# Minibinder design against a Vibrio Rieske-like [2Fe-2S] domain-containing protein

Target sequence: MAALTKVKLCQLDDLMPFLGATVLIEGEHVALFYIPDSGVYAVQDWDPIGKAYVMSRGIVGDIDGKMCVASPLYKQHFSLKSGQCLEDDAHCLKTWQVTVDDNQVCHLVEE

Starting binder: LKKKYTFILIGGPPDLEPTEELAYRVVKAFEEGNPEALKEFSEEDIEEIEEYFEKNRPGKLKIVEQN

This is the structural model for those sequences.
């Protein structure tokens, strides 16, 4: 059983609803999205199609009930829950779990 | 033992051209996605970075010390 590591991020109310934040952690660039009524989601910042660190600048949307983020470069949509590109099965973003504790502190969960 | 820090940029791009070297390196780390640009920082460096961003872009940058 692998141990889980939590990285302290910020207070929940530091995040702007639907507007991405960028996290730099130990060689990782992570895009965070706070979706009120659903939670905080984390995906890699690297756009594998656009080949740039830009996913945190993406636009959050809902496609057929799937919460997603659209790349600012080529407009491909990636699921916030799974990272899967909706238009192209060949691309998937790495995702992390984010927890919000009783004091409203967000943590990124690493494997 | 060296302290670890996590850097968080709130909202969109920093849109800031820092005139001080430490802040400039932080902005470049976010823009370039280069882990090597995340140079190890002393406590004094962190204080300098925090002061610069709080003066120029209040609330834009959060720096969180990890245990």
């Amino acid at each position: 059983m692998a141990a889980l590591t939590k990285v302290k991020l910020c207070q929940l109310d530091d995040l702007m609803p639907f507007l991405g934040a960028t996290v730099l952690i130990e060689g990782e660039h992570v895009a965070l999205f706070y979706i009120p009524d659903s939670g905080v989601y984390a995906v890699q910042d690297w756009d594998p199609i656009g080949k740039a660190y830009v996913m945190s600048r993406g636009i959050v949307g809902d496609i057929d009930g799937k919460m997603c983020v659209a790349s600012p470069l080529y407009k491909q949509h990636f699921s916030l829950k799974s990272g899967q590109c909706l238009e192209d099965d060949a691309h998937c973003l790495k995702t992390w779990q984010v927890t919000v504790d009783d004091n409203q502190v967000c943590h990124l969960v690493e494997e | 033992l060296k302290k670890k820090y996590t850097f968080i940029l709130i909202g969109g791009p920093p849109d800031l051209e820092p005139t001080e070297e430490l802040a400039y390196r932080v902005v470049k780390a976010f823009e370039e996605g280069n882990p090597e640009a995340l140079k190890e920082f002393s406590e004094e460096d962190i204080e300098e970075i925090e002061e610069y961003f709080e003066k120029n872009r209040p609330g834009k940058l959060k720096i969180v010390e990890q245990n």

All structures and outcomes here are computed rather than measured, with each effect inferred by comparing predicted interfaces.

## The helix and the first strand

In round 1, F30D with L38V produces much looser predicted binding than the starting binder, the initial running best. Binder Phe30, on the helix, rests against target Thr22 and Leu24, and binder Leu38, in a loop, also meets target Leu24. The variant cannot be placed reliably, plausibly because a charge and a shorter side chain cover this nonpolar patch poorly.

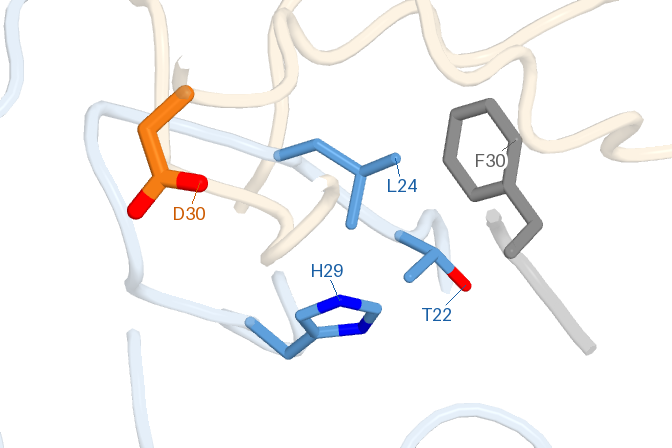
F30D laid onto the earlier pose beside target Thr22, Leu24 and His29, with the old side chain gray, the new one orange and target residues blue. Each close-up shows one of several predicted models, with close polar atoms joined by dashes; the text goes by what most predictions agree on, which may be fewer bonds.

On the prediction for round 2, I10L with P35V would leave binding about the same. Binder Leu10, on the first strand, keeps isoleucine's contact with target Asp14, while binder Val35 adds target Leu24 to proline's contact with target Gly27. Binder Lys39 gains a salt bridge to target Glu26, but binder Gly11 loses its backbone hydrogen bond to target Gly20. Gains and losses may cancel, and neither mutation is kept.

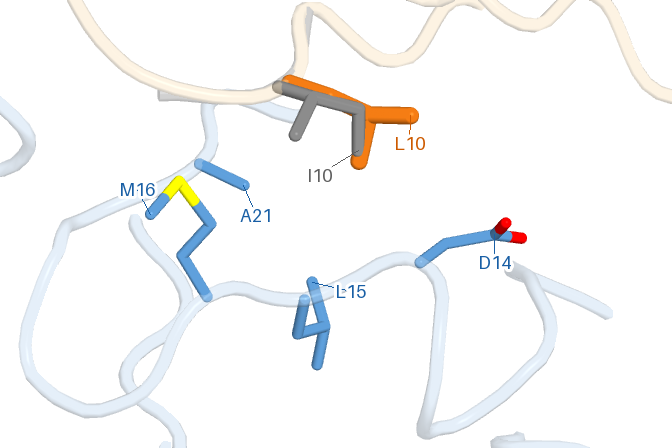
I10L beside target Asp14, Leu15, Met16 and Ala21.

Round 3 combines I8L, G11N, P18L and N34D, and the call is that predicted binding is sharply down. Binder Leu8 retains target Leu9 and Val23 and adds target Cys10. However, binder Asn11 lacks glycine's backbone bond to target Gly20, and binder Thr6 slips off target Ile25. Binder positions 18 and 34 hardly engage before or after. The lost bond is probably not the whole explanation, since round 2 tolerates its loss.

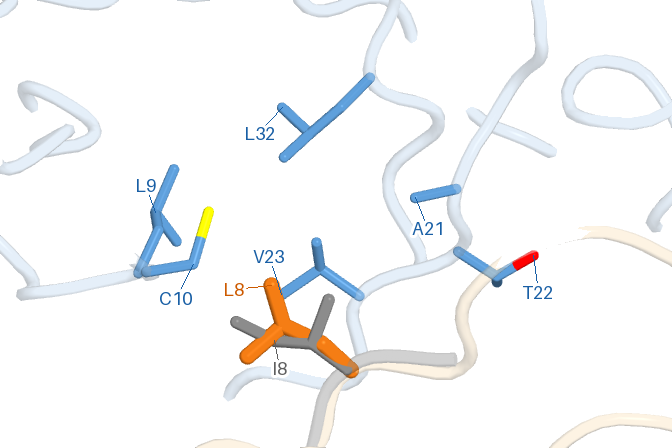
I8L beside target Leu9, Cys10 and Val23.

In round 4, A29Y with G33W gives much looser predicted binding. Binder Ala29 only grazes target Leu24 and His29, as binder Gly33 does target His29 and Tyr53. No dependable arrangement emerges for the variant, suggesting too little room for both aromatic rings.

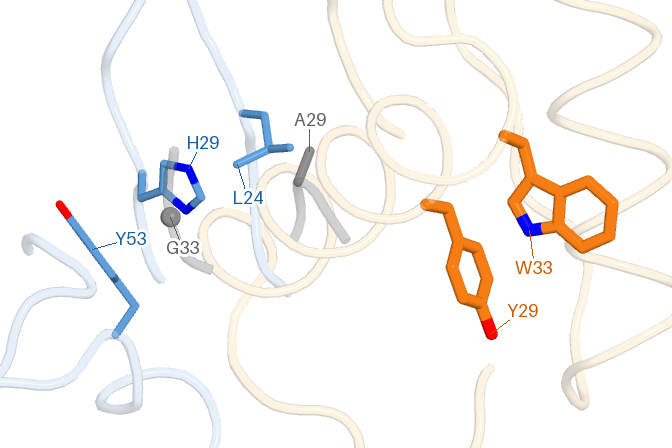
G33W and A29Y laid onto the earlier pose near target Leu24, His29 and Tyr53.

## The second strand and the tail

Round 5 pairs A29P with V64Y, which on this prediction would make binding weaker. Binder Tyr64, on the second strand, keeps valine's contact with target Lys8, reaches target Cys10, and hydrogen bonds to target Asp14 and the target Gln11 backbone. Binder Pro29 stays peripheral, and binder Pro13 leaves target Arg57. Proline cannot donate a backbone hydrogen bond, so it may disturb the helix enough to outweigh the new contacts.

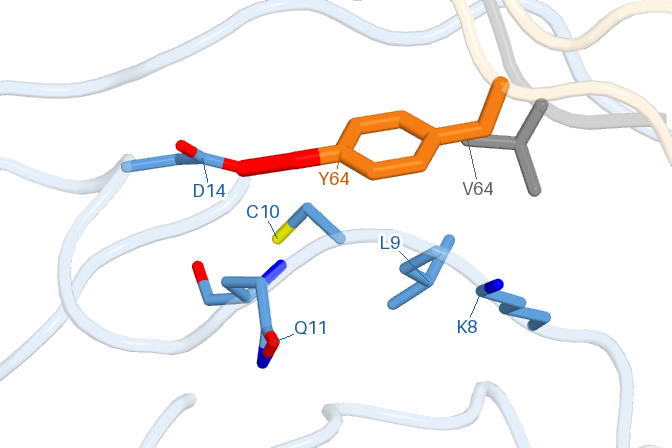
V64Y beside target Lys8, Cys10, Gln11 and Asp14.

For round 6, with E32L, L38P, V64D and Q66D, the call is a steep fall in predicted binding. The running best holds target Lys8 with binder Val64 and Gln66, and target Leu24 with binder Leu38, while binder Glu32 only skims target Tyr53. The variant's placement is uncertain. Aspartates near a lysine might seem attractive, but they sacrifice valine's nonpolar surface and the glutamine amide that can bond to the target backbone.

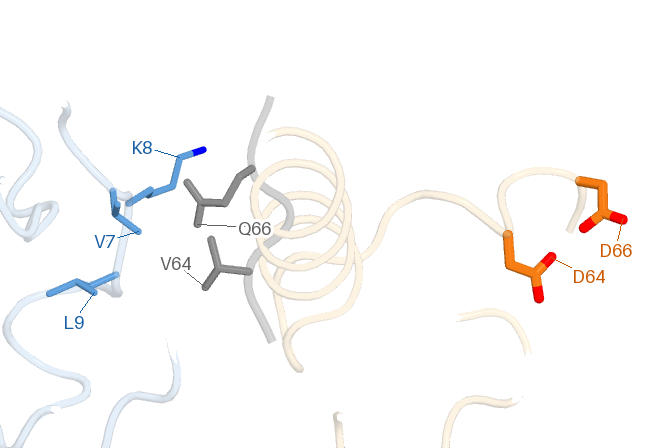
V64D and Q66D laid onto the earlier pose beside target Val7, Lys8 and Leu9.

## The first strand and nearby loops

In round 7, T6N, I8N, L9S and P35N together produce far looser predicted binding. Binder Thr6 normally meets target Ile25, binder Ile8 meets target Leu9 and Val23, and binder Pro35 meets target Gly27. Binder Leu9 pairs its backbone with target Thr22. No convincing complex forms, probably because small polar residues suit neither the strand nor the greasy surface opposite it.

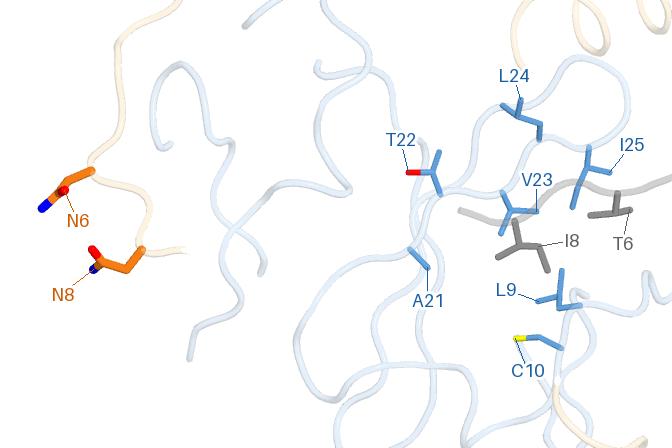
I8N and T6N laid onto the earlier pose near target Leu9, Val23 and Ile25.

Round 8 brings I10L, P14L, E17D and E32D, which on this prediction would make binding stronger, and the variant becomes the running best. Binder Leu10 still lies against target Asp14, binder positions 14 and 17 make no steady contact, and binder Asp32 only skims target Tyr53. Elsewhere, the binder Phe30 backbone gains a hydrogen bond to target His29, and binder Leu38 reaches target Glu26. Binder Lys62 shifts its packing from target Asp14 to Cys10, and binder Gly11 loses its backbone bond. The benefit looks indirect and cannot be assigned to one mutation.

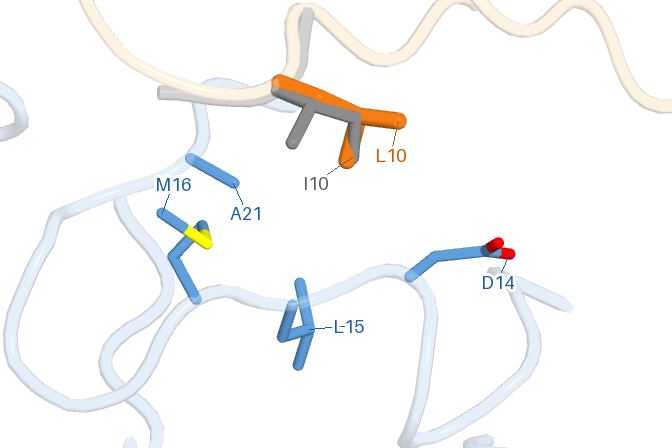
I10L beside target Asp14, Leu15, Met16 and Ala21.

Round 9 tries L9K, E31M, V64M and Q66M, and the call is that predicted binding is far down. Binder Glu31 is marginal near target Tyr53, but the other sites matter to the contacts: binder Leu9 pairs with target Thr22, and binder Val64 and Gln66 hold target Lys8. The variant finds no settled position. Methionine cannot replace glutamine's hydrogen bond, and lysine may unsettle the strand.

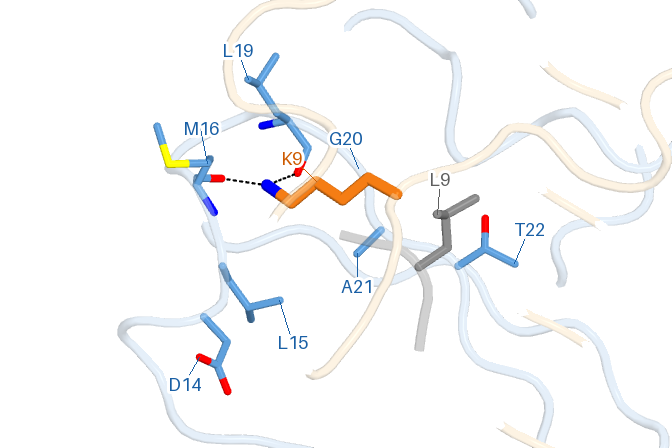
L9K near target Gly20, Ala21 and Thr22.

In round 10, F30L with D32F yields looser predicted binding. Binder Leu30 still covers target Thr22 and Leu24, but the backbone bond to target His29 disappears, as does the contact between binder Leu38 and target Glu26. Binder Phe32 engages target Tyr53 no more than aspartate does. The larger ring at position 30 may seat the helix better.

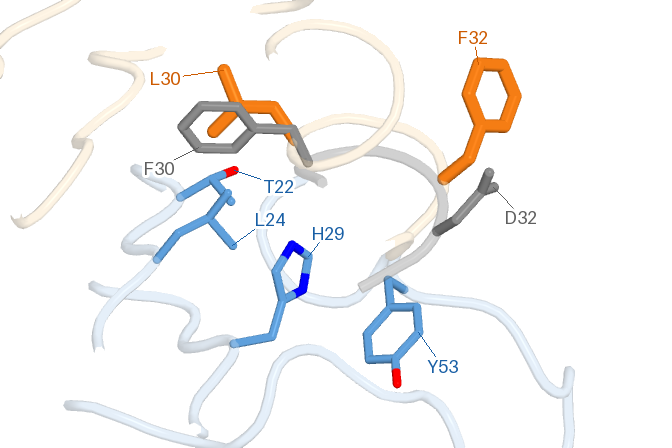
F30L and D32F beside target Thr22, Leu24, His29 and Tyr53.

On the prediction for round 11, T6V with P35I would strengthen binding, and both are carried into the running best. Binder Thr6, by now only brushing the target, becomes a valine that sits against target Ile25. Binder Pro35, by now without a steady partner, becomes an isoleucine touching target Leu24, Gly27 and Glu28, although binder Leu38 lets go of target Glu26. Valine keeps threonine's branched shape while trading a hydroxyl for a methyl, which should suit a nonpolar neighbour. Either mutation or both could supply the gain.

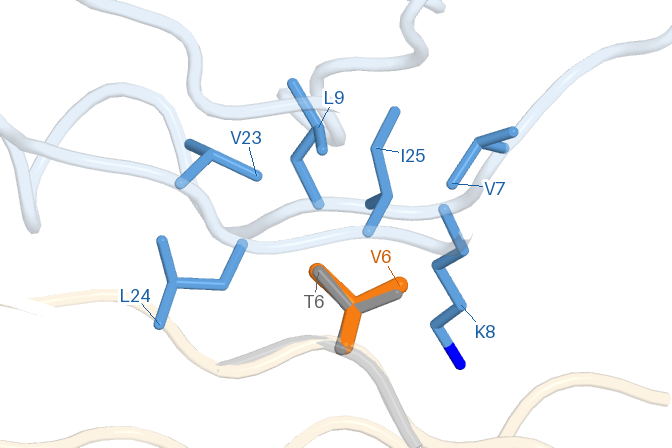
T6V beside target Val23, Leu24 and Ile25.

## The strand pairing and its flanks

For round 12, with V6F, G33L, L38V and Q66Y, the call is a large drop in predicted binding. The mutations alter binder Val6 against target Ile25, binder Leu38 against target Leu24, binder Gln66 at target Lys8, and binder Gly33 near target His29. The resulting geometry is unreliable. Crowding is one possibility, and shortening Leu38 recurs from round 1.

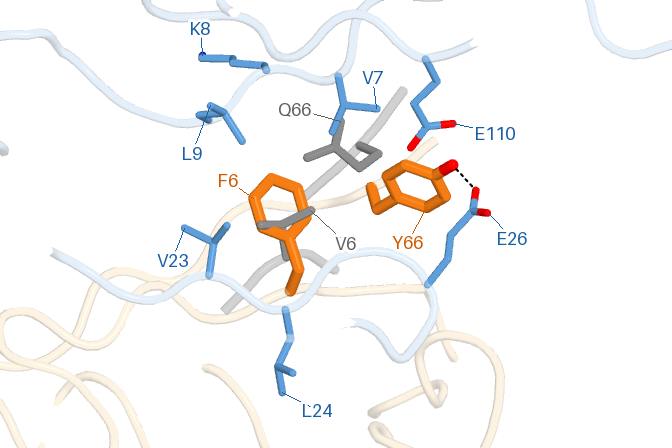
V6F and Q66Y near target Val7, Lys8, Leu9 and Val23.

In round 13, I8W with L9H produces much looser predicted binding. Binder Ile8 fits against target Leu9 and Val23, right beside the backbone pairing of binder Leu9 with target Thr22. The variant has no trustworthy docked position. Tryptophan may be too bulky to let the strands meet, and histidine may support the strand less well.

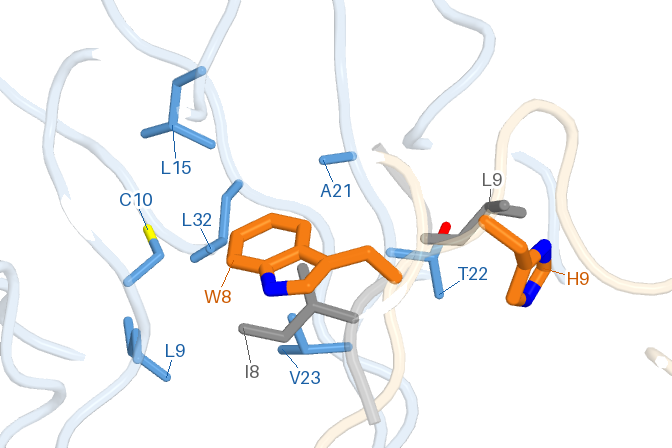
I8W and L9H beside target Leu9, Thr22 and Val23.

Round 14 makes V6L, F7L, L10F and L38K, which on this prediction would weaken binding greatly. The binder shifts, with its Leu6 moving from target Ile25 to Leu9 and Val23, and its Phe10 from target Asp14 to Leu15, Leu19 and Ala21. Binder Leu7 loses the backbone pairing with target Leu24, and binder Lys38 abandons that residue too. The salt bridge from binder Lys4 to target Glu26 also breaks. New contacts, including the restored backbone bond at binder Gly11, apparently cannot compensate.

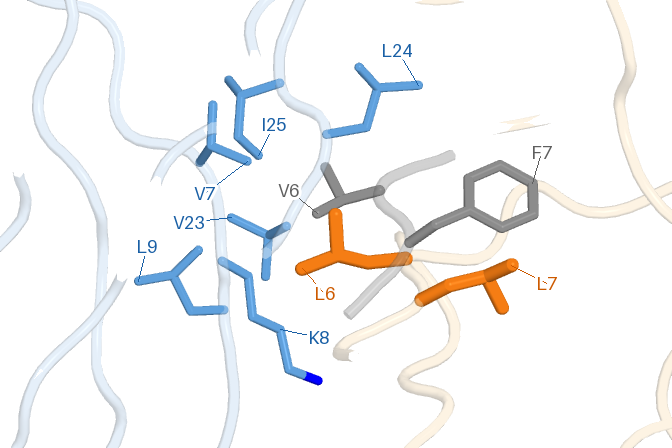
V6L and F7L beside target Leu9, Val23, Leu24 and Ile25.

Round 15 pairs D32L with I35M, and the call is that predicted binding is roughly flat, so neither is kept. Binder Leu32 remains at the fringe of target Tyr53. Binder Met35 retains target Leu24 and exchanges target Gly27 and Glu28 for Ile25, suggesting that this loop accepts more than one hydrophobic shape.

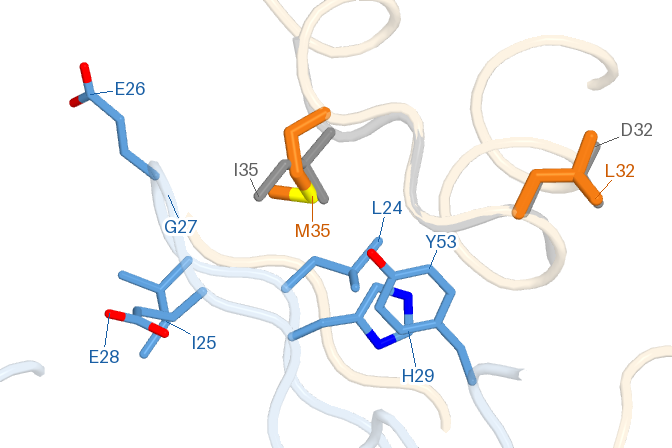
I35M and D32L near target Leu24, Ile25, Gly27, Glu28 and Tyr53.

In round 16, F7E, L9I, E31Y and L38F give far looser predicted binding. Binder Phe7 and Leu9 supply the backbone pairing with target Leu24 and Thr22, binder Leu38 covers target Leu24, and binder Glu31 just reaches target Tyr53. The variant cannot be positioned with confidence. Even where the backbone makes the bond, the side chain may be needed to hold the strand in shape.

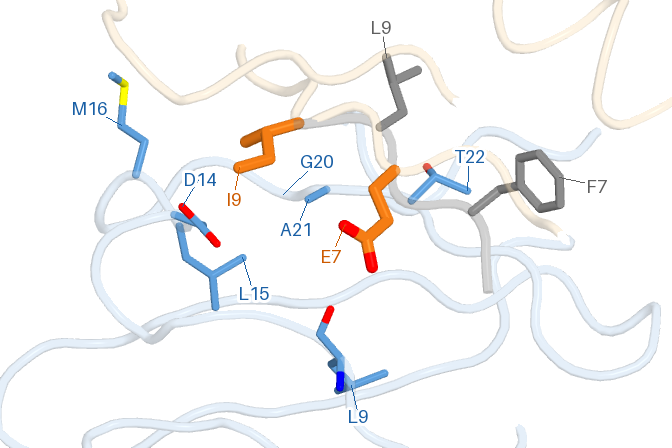
L9I and F7E near target Gly20, Ala21 and Thr22.

On the prediction for round 17, V6L with E31K would make binding much weaker. Binder Leu6 keeps target Ile25 and adds target Leu9 and Val23, while binder Lys31 loses glutamate's faint contact with target Tyr53. Gone too are the salt bridge from binder Lys4 to target Glu26 and the backbone bonds from binder Ala29 and Phe30 to target His29. That salt bridge also breaks in round 14, so leucine may nudge the strand aside, though the charge reversal could contribute.

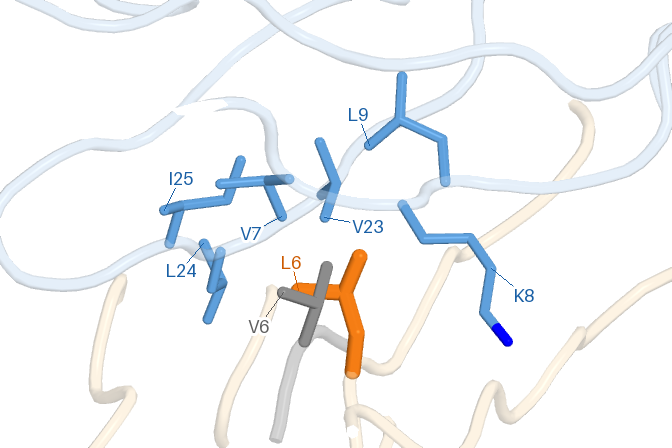
V6L beside target Leu9, Val23 and Ile25.

For round 18, with G12Y and Q66Y, the call is that predicted binding is down. Binder Tyr12 reaches target Arg57, where glycine only brushes target Gly20. Binder Tyr66 lies against target Val7 and Ile25 but gives up glutamine's packing and hydrogen bond at target Lys8. The aromatic contacts seem not to repay that loss or the loss of glycine's flexibility.

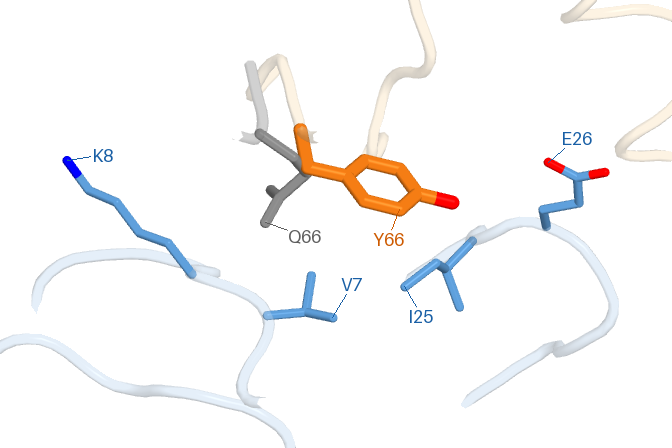
Q66Y beside target Val7, Lys8 and Ile25.

## The whole interface

The best design overall comes from round 11 and carries T6V, I10L, P14L, E17D, E32D and P35I. Its interface is modelled with confidence, and its predicted binding is far better than the starting binder's.

Final binder: LKKKYVFILLGGPLDLDPTEELAYRVVKAFEDGNIEALKEFSEEDIEEIEEYFEKNRPGKLKIVEQN

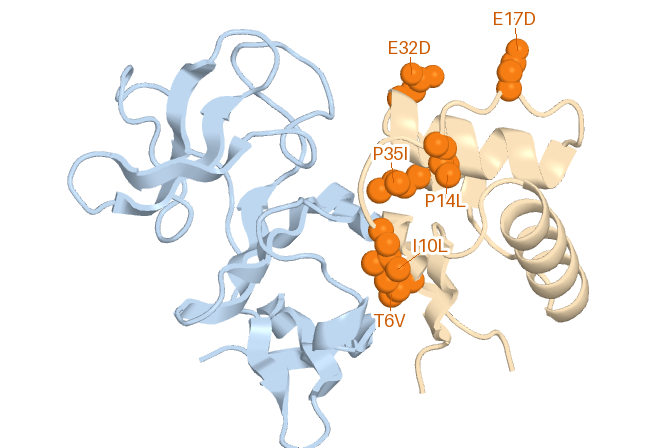
The final complex, with the target pale blue, the binder pale orange and the side chains that differ from the start shown as orange spheres.

Because mutations always come in groups, individual preferences are inferences. The predictions favor a binder strand paired with target Thr22 and Leu24 through Leu9 and Phe7. Beside that pairing, they favor compact, branched hydrophobics: binder Val6 against target Ile25, and binder Ile8 against target Leu9 and Val23. Target Leu24 is best covered by binder Phe30, Leu38 and a hydrophobic residue such as isoleucine or methionine at position 35.

Around this core, the favored design has binder Lys4 salt-bridged to target Glu26, binder Leu10 and Lys62 at target Asp14, and the helix backbone bonded to target His29. Binder Val64 and Gln66 hold target Lys8, with the glutamine bonding to its backbone.

The predictions argue against polar residues on the nonpolar patches, bulkier side chains at binder positions 6 and 8, proline at 29, and aromatic rings at 29 and 33 together. Above all, they disfavor extra contacts that come at the expense of the strand pairing or the polar anchors around it.